Designing a minibinder for a Tsi6 family immunity protein from Thalassolituus

The binder covered a largely helical surface of its target, a Tsi6 family immunity protein from Thalassolituus. This surface combined aliphatic and aromatic side chains with polar and charged groups, and included a short loop. The binder was a helical protein of 91 residues.

Target sequence: MSDYNEKYDLLVSSAVAALEELKKFENQGSSYPWVESIKNQIEFIKTHAENRKNPVKELGNGKTFNYGIVSSRNLTSPDEEVLKDKLDDVTENLQNVWDD

Starting binder sequence: MNEKLEKLRDELDKLLDEMVEVSEGKFPADEEFNKIMDKALDVLYKMLKEVKDELGISDEEIDQMVVVAKKFPGKEDKIRDKIKKVIEKQQ

All structures and binding effects described here were computed, and none has been checked by experiment. Each round introduced mutations into the template, meaning the best binder so far, and compared the variant with it.

1. The binder mutations Lys26→Leu + Lys75→Pro were made together. Lys26, in the loop after helix 1, had formed backbone hydrogen bonds to target Ser37 and Asn66. Lys75, in helix 4, had formed a salt bridge with target Glu92 and a hydrogen bond to Gln95. Predicted binding was greatly reduced, and the template was kept. Leu26 retained only the bond to Ser37, Pro75 made no lasting contact, and binder Phe72 left target Thr91. Proline may have strained the helix, but neither mutation could be blamed separately.

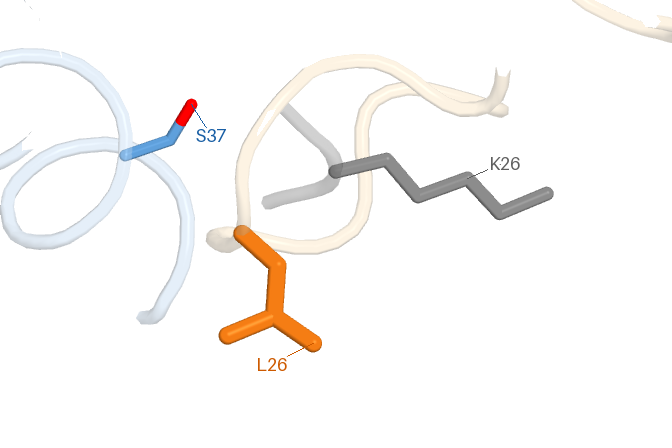
Lys26→Leu near target Ser37, with the old side chain gray, the new one orange and target residues blue, as in all close-ups. Throughout, dashed lines are the polar contacts of just the one model drawn; the text counts only contacts that most of the models share.

2. Val67→Met replaced a helix 3 side chain that had rested against target Trp98. Predicted binding was essentially unchanged, so valine stayed. Methionine found no steady partner on the target, suggesting that the original hydrophobic contact contributed little.

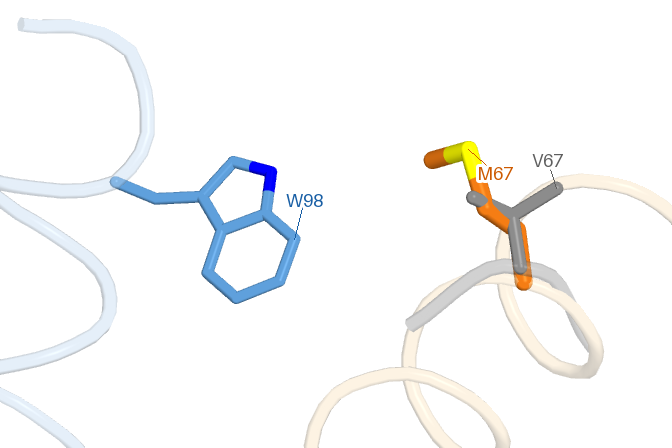
Val67→Met and target Trp98.

3. Ser23→Phe put an aromatic ring in helix 1, where serine had hydrogen-bonded to target Asn66. The variant ranked far lower and was discarded. Phenylalanine only grazed Asn66. Although other contacts formed, binder Leu16 and Pro73 lost interactions with target Ile69. The ring could not replace the hydroxyl's hydrogen bond, and its bulk probably disturbed the fit nearby.

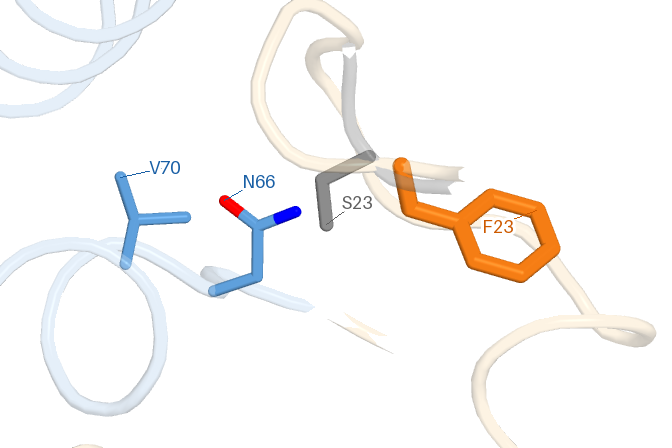
Ser23→Phe beside target Asn66 and Val70.

4. Phe27→Leu + Pro73→Val altered two separate parts of the binder. Phe27, in the first loop, had nestled among target Gln41, Phe44, Leu59 and Phe65. Pro73, at the start of helix 4, had met target Ile69 through both packing and a backbone hydrogen bond. The pair was computed to be strongly unfavorable and was dropped. The variant could not be placed reliably on the target, so its contacts were unknown. Poorer filling by leucine or loss of proline's rigidity could each have contributed.

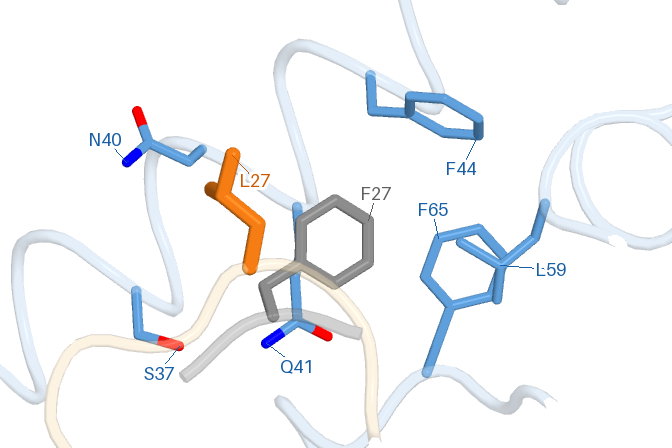
Phe27→Leu among target Ser37, Asn40, Gln41, Phe44, Leu59 and Phe65.

5. Gly74→Ser added a small side chain in helix 4, where glycine had lightly brushed target Gly68, Ile69 and Ser72. Predicted affinity fell, and glycine was retained. Serine packed against target Gly68 and Thr91 and hydrogen-bonded to the latter. However, backbone bonds from binder Lys26 to target Asn66 and from binder Pro73 to target Ile69 disappeared. Even a small side chain seemed to shift the binder, costing more than its new bond repaid.

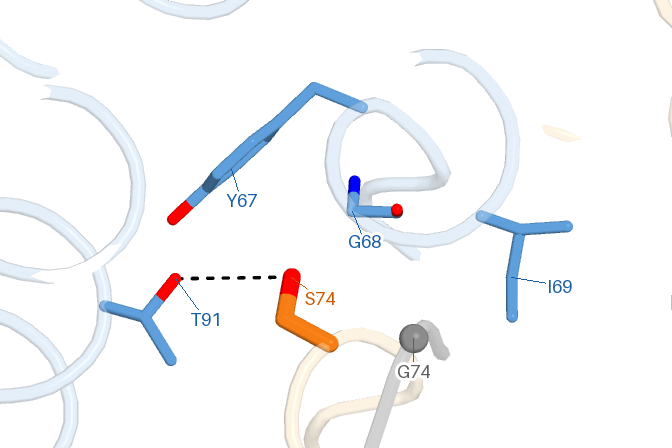
Gly74→Ser with target Tyr67, Gly68, Ile69 and Thr91.

6. Phe72→Ser + Gly74→Leu combined a smaller loop residue with a larger one at the same glycine. Binder Phe72 had lain across target Thr91, Leu94, Gln95 and Trp98. The mutations were predicted to weaken binding severely and were not kept. Ser72 of the binder scarcely reached that patch, while Leu74 pressed against target Gly68, Leu87 and Asp88. The backbone bonds lost in round 5 were again missing, as was the salt bridge from binder Asp77 to target Arg73. Crowding at position 74 would fit both rounds, although removing the ring may also have mattered.

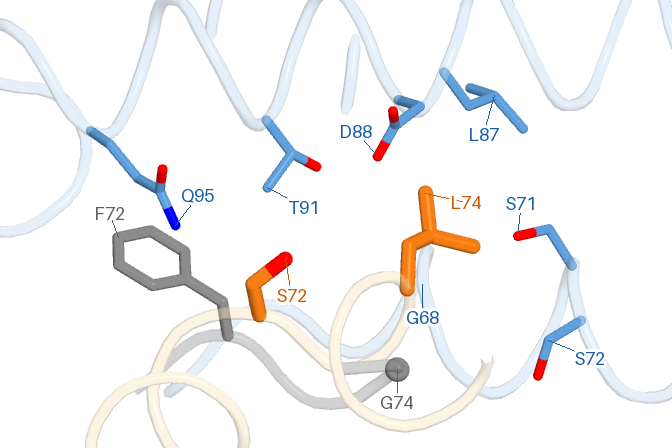
Phe72→Ser + Gly74→Leu with target Gly68, Ser71, Ser72, Leu87, Asp88, Thr91 and Gln95.

7. Lys75→Met removed the charge from the side chain that had paired with target Glu92 and hydrogen-bonded to Gln95. The variant ranked about level with the template, which was kept. Methionine made only slight contact with Gln95. The polar interactions were apparently dispensable, perhaps because water competed for them, so their loss alone was unlikely to explain round 1.

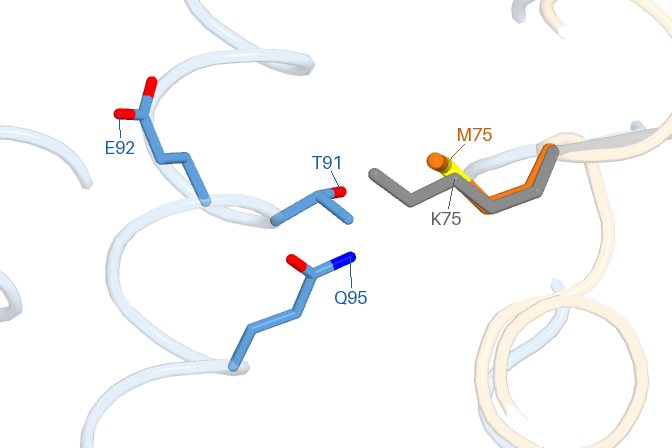
Lys75→Met near target Thr91, Glu92 and Gln95.

8. Asp77→Ser shortened a helix 4 residue that had packed against and hydrogen-bonded to target Ser72 while forming a salt bridge with Arg73. Predicted binding was reduced, and aspartate remained. The new serine held no steady contact, and packing rearranged around binder Leu16, Phe72 and Pro73. Unlike the charge on Lys75, this carboxylate seemed important, probably because it both accepted a hydrogen bond and complemented the arginine.

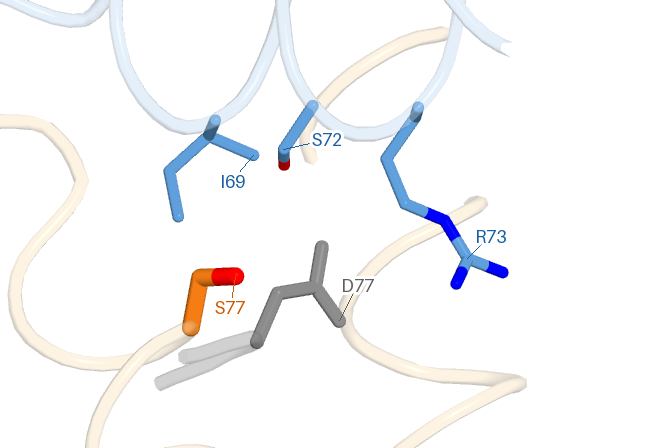
Asp77→Ser facing target Ile69, Ser72 and Arg73.

9. Gly25→Asn changed a residue in the first loop that had just skimmed target Pro33, Trp34 and Ser37. There was no appreciable change in predicted affinity, and the mutation was set aside. Asparagine leaned on target Pro33, while binder Lys26 lost its backbone bond to target Ser37. These effects may have canceled, or both may have been minor.

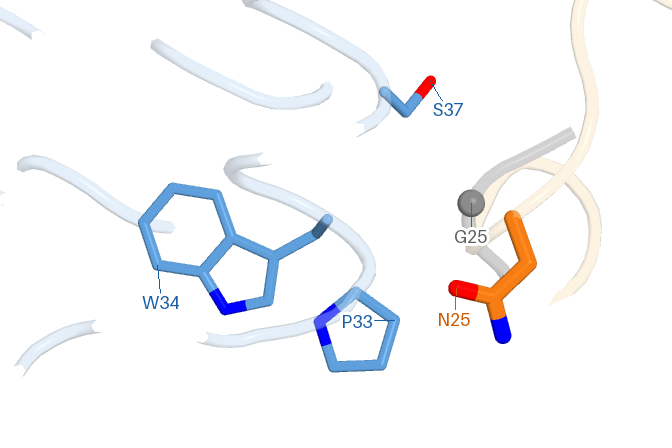
Gly25→Asn beside target Pro33, Trp34 and Ser37.

10. Lys71→Pro + Val86→Ile affected helices 3 and 4. Lys71 had packed against target Trp98, whereas Val86 had no regular partner on the target. This variant ranked lower and was not adopted. Proline still touched Trp98 and isoleucine stayed clear of the target, so the contacts offered no explanation. Proline may have distorted the end of helix 3, but its effect was not isolated.

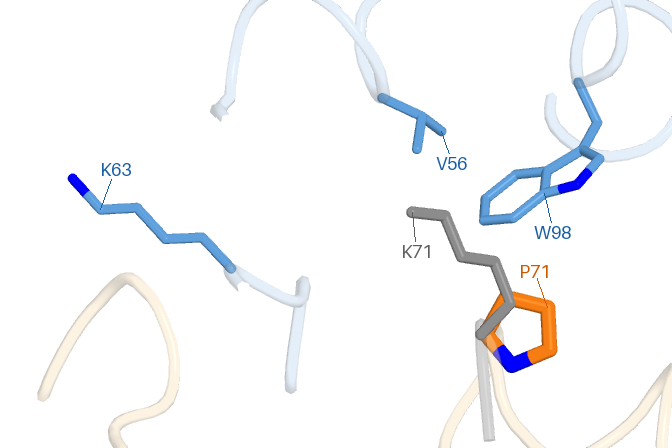
Lys71→Pro with target Val56, Lys63 and Trp98.

11. Lys71→Glu reversed the charge of the same residue lying against target Trp98. The mutation was computed to be unfavorable, leaving the template as it was. Glutamate hardly touched the tryptophan, and binder Asp77 exchanged target Arg73 for Lys84 as its salt bridge partner. Lysine's long methylene chain and positive charge may suit an aromatic surface better than either replacement tried.

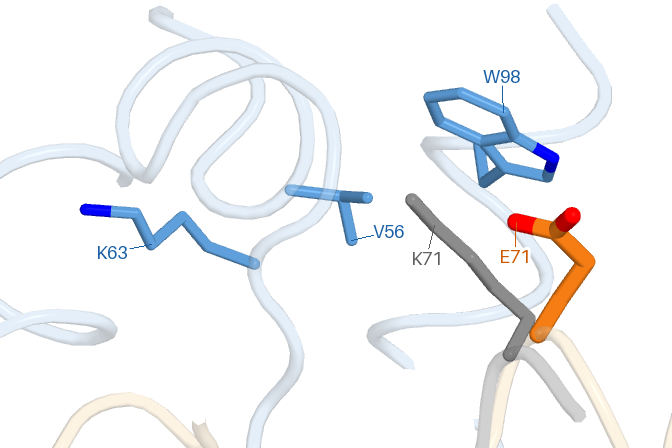
Lys71→Glu with target Val56, Lys63 and Trp98.

12. Gly25→Ile + Phe72→Asn revisited the glycine near target Pro33 and the ring spanning target Thr91, Leu94, Gln95 and Trp98. Predicted binding was about the same, and neither mutation was carried forward. Asparagine kept contact with Thr91 and Gln95 only. Isoleucine packed against Pro33, and the binder gained contacts from Ser23, Glu24 and Phe33 to target Asn66, Trp34 and Thr64, respectively. The ring was thus replaceable in this combination, although gains elsewhere may have masked a cost.

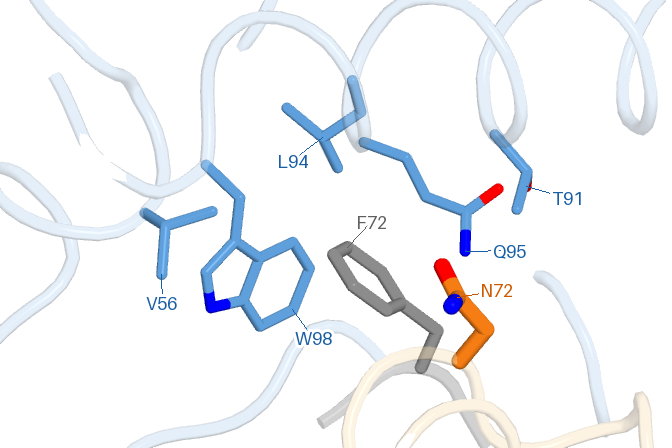
Phe72→Asn with target Val56, Thr91, Leu94, Gln95 and Trp98.

13. Ala29→Met enlarged a loop residue that had packed against target Thr64 and Asn66 and shared a backbone hydrogen bond with Thr64. Predicted affinity fell, so alanine was kept. Methionine preserved these contacts, but binder Lys26 lost its backbone bond to target Asn66. The longer side chain may have nudged the loop out of position.

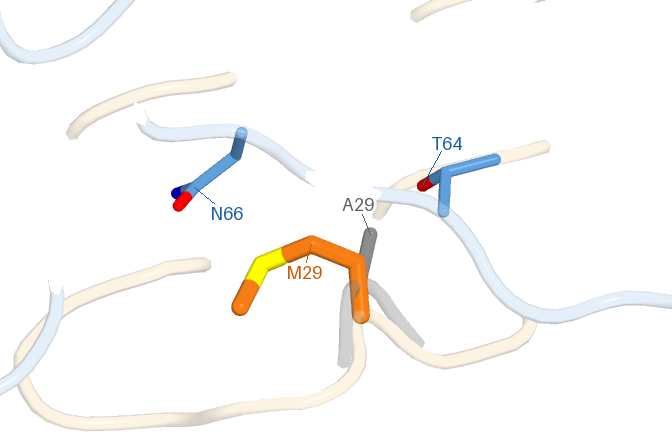
Ala29→Met against target Thr64 and Asn66.

14. Val67→Ala + Phe72→Leu trimmed two residues that had touched target Trp98, the phenylalanine also covering Thr91, Leu94 and Gln95. The pair was predicted to weaken binding and was rejected. Alanine made no persistent contact, and leucine no longer reached Thr91. Binder Pro73 moved from target Ile69 to Phe65 and Tyr67. Since each position had tolerated another substitution, the combined loss of bulk may have let this region slip.

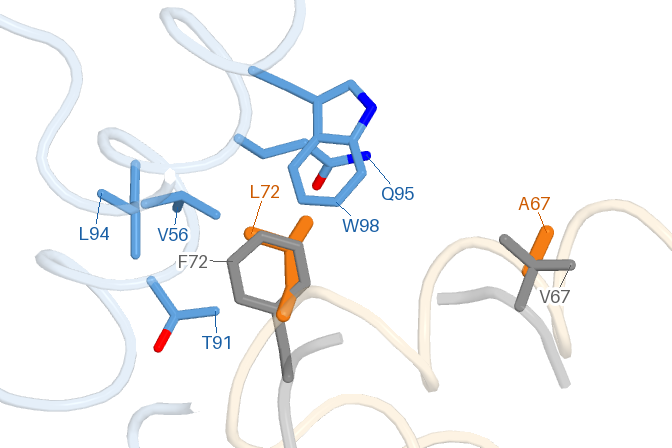
Val67→Ala + Phe72→Leu with target Val56, Thr91, Leu94, Gln95 and Trp98.

15. Glu76→Ile replaced an acidic helix 4 residue that had no stable contact with the target. Predicted binding was improved, and the variant became the template. Isoleucine made no steady contact either. Its binder neighbor Asp77 now packed against target Ile69, while binder Pro73 lost its backbone bond to that residue, showing that the bond was not essential. The benefit was presumably indirect, through the seating of helix 4 or the removal of a charge, but the contacts did not settle the cause.

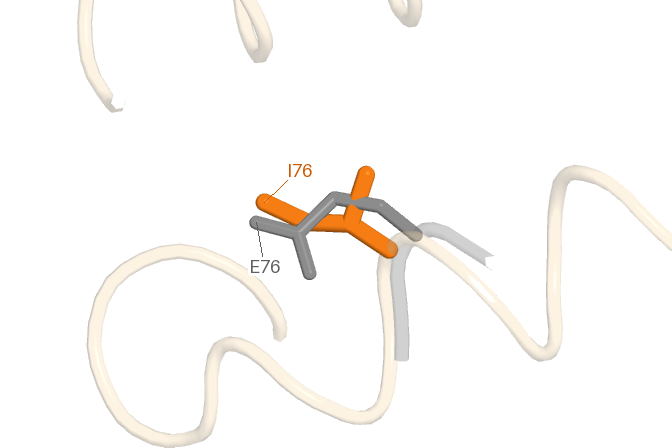
Glu76→Ile, with no target residue near enough to be drawn.

16. Met37→Arg + Arg80→Leu were introduced into the template carrying Ile76. Met37, in helix 2, had only brushed target Thr64, and Arg80, in helix 4, had placed its positive charge near target Arg73. The variant ranked higher and became the new template. Arg37 hydrogen-bonded to Thr64, as did binder Asn34, while Leu80 made only glancing contact with Arg73. Binder Asp13 also gained a backbone bond to that arginine. Added hydrogen bonding and relief of repulsion were both plausible causes, and their shares could not be separated.

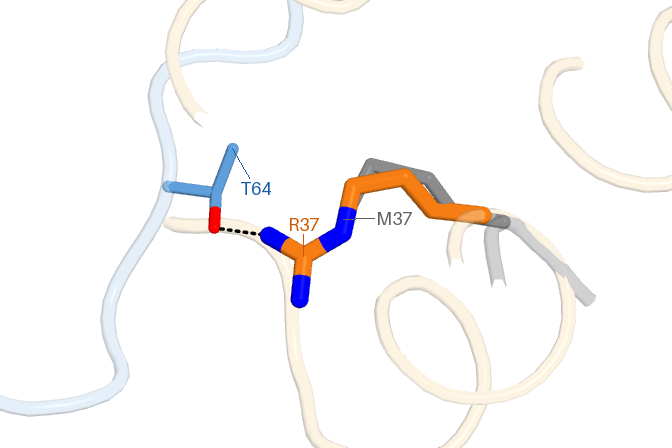
Met37→Arg and target Thr64.

17. Ala29→Pro + Val68→Ala changed the alanine bonded to the backbone of target Thr64 and a helix 3 valine that had lightly touched target Gln95 and Trp98. Predicted binding was reduced, and the template stood. Proline, which has no amide hydrogen, still packed against Thr64 and Asn66 but lost the backbone bond, and Ala68 had no steady partner. As in round 13, binder Lys26 lost its bond to target Asn66. Disturbance of the loop was a likely cause, though the second mutation may have contributed.

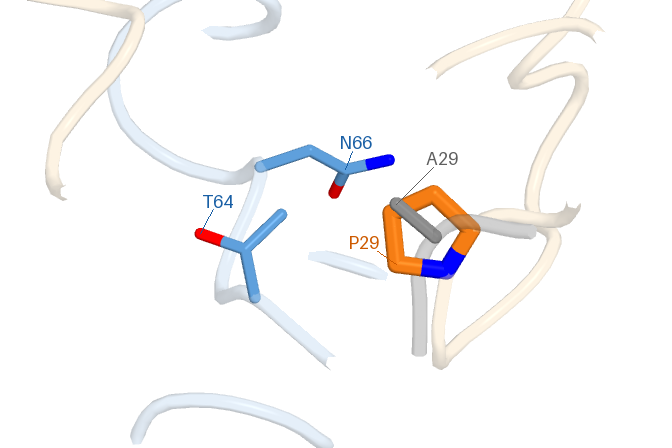
Ala29→Pro against target Thr64 and Asn66.

The best design came from round 16 and carried Met37→Arg + Glu76→Ile + Arg80→Leu. It ranked far higher than the starting binder, and its interface was predicted with confidence.

Final binder sequence: MNEKLEKLRDELDKLLDEMVEVSEGKFPADEEFNKIRDKALDVLYKMLKEVKDELGISDEEIDQMVVVAKKFPGKIDKILDKIKKVIEKQQ

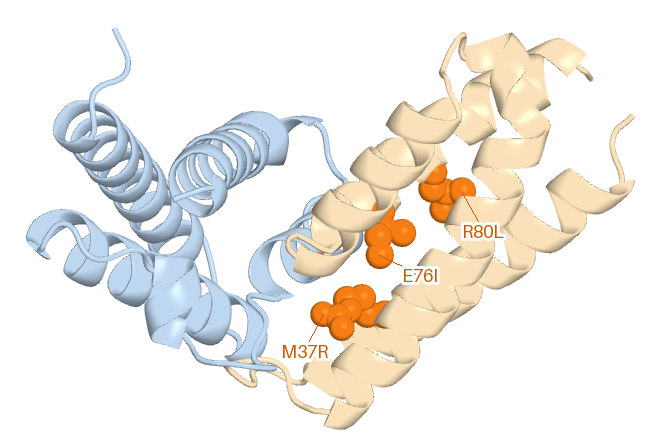
The final complex, with the target pale blue, the binder pale orange and the side chains that differ from the start shown as orange spheres.

Overall, the predictions favored a close fit to the target stretch from Thr64 to Arg73. Target Arg73 was best met by acidic side chains, supplied by binder Asp13, Asp17 and Asp77, while binder Leu16, Val20, Phe33 and Pro73 gave target Ile69 a nonpolar cover. Target Thr64 and Asn66 suited hydrogen-bonding partners: Ser23, Asn34, Arg37 and the backbone of Lys26 and Ala29. Every variant seen to lose the bond from Lys26 to Asn66 ranked lower.

Binder Phe27 occupied the hydrophobic patch at target Phe44, Leu59 and Phe65, although its ring was never tested alone. Near target Trp98, lysine was preferred at binder position 71 and Phe72 supplied broad packing, while positions 25, 67 and 75 tolerated substitution. The predictions also favored isoleucine at binder position 76 and, together with Arg37, uncharged leucine at 80. They argued against enlarging binder Ser23, Ala29 or Gly74, removing the carboxylate of Asp77 or making position 71 acidic. Every variant with a new proline also ranked lower, though each carried a second mutation.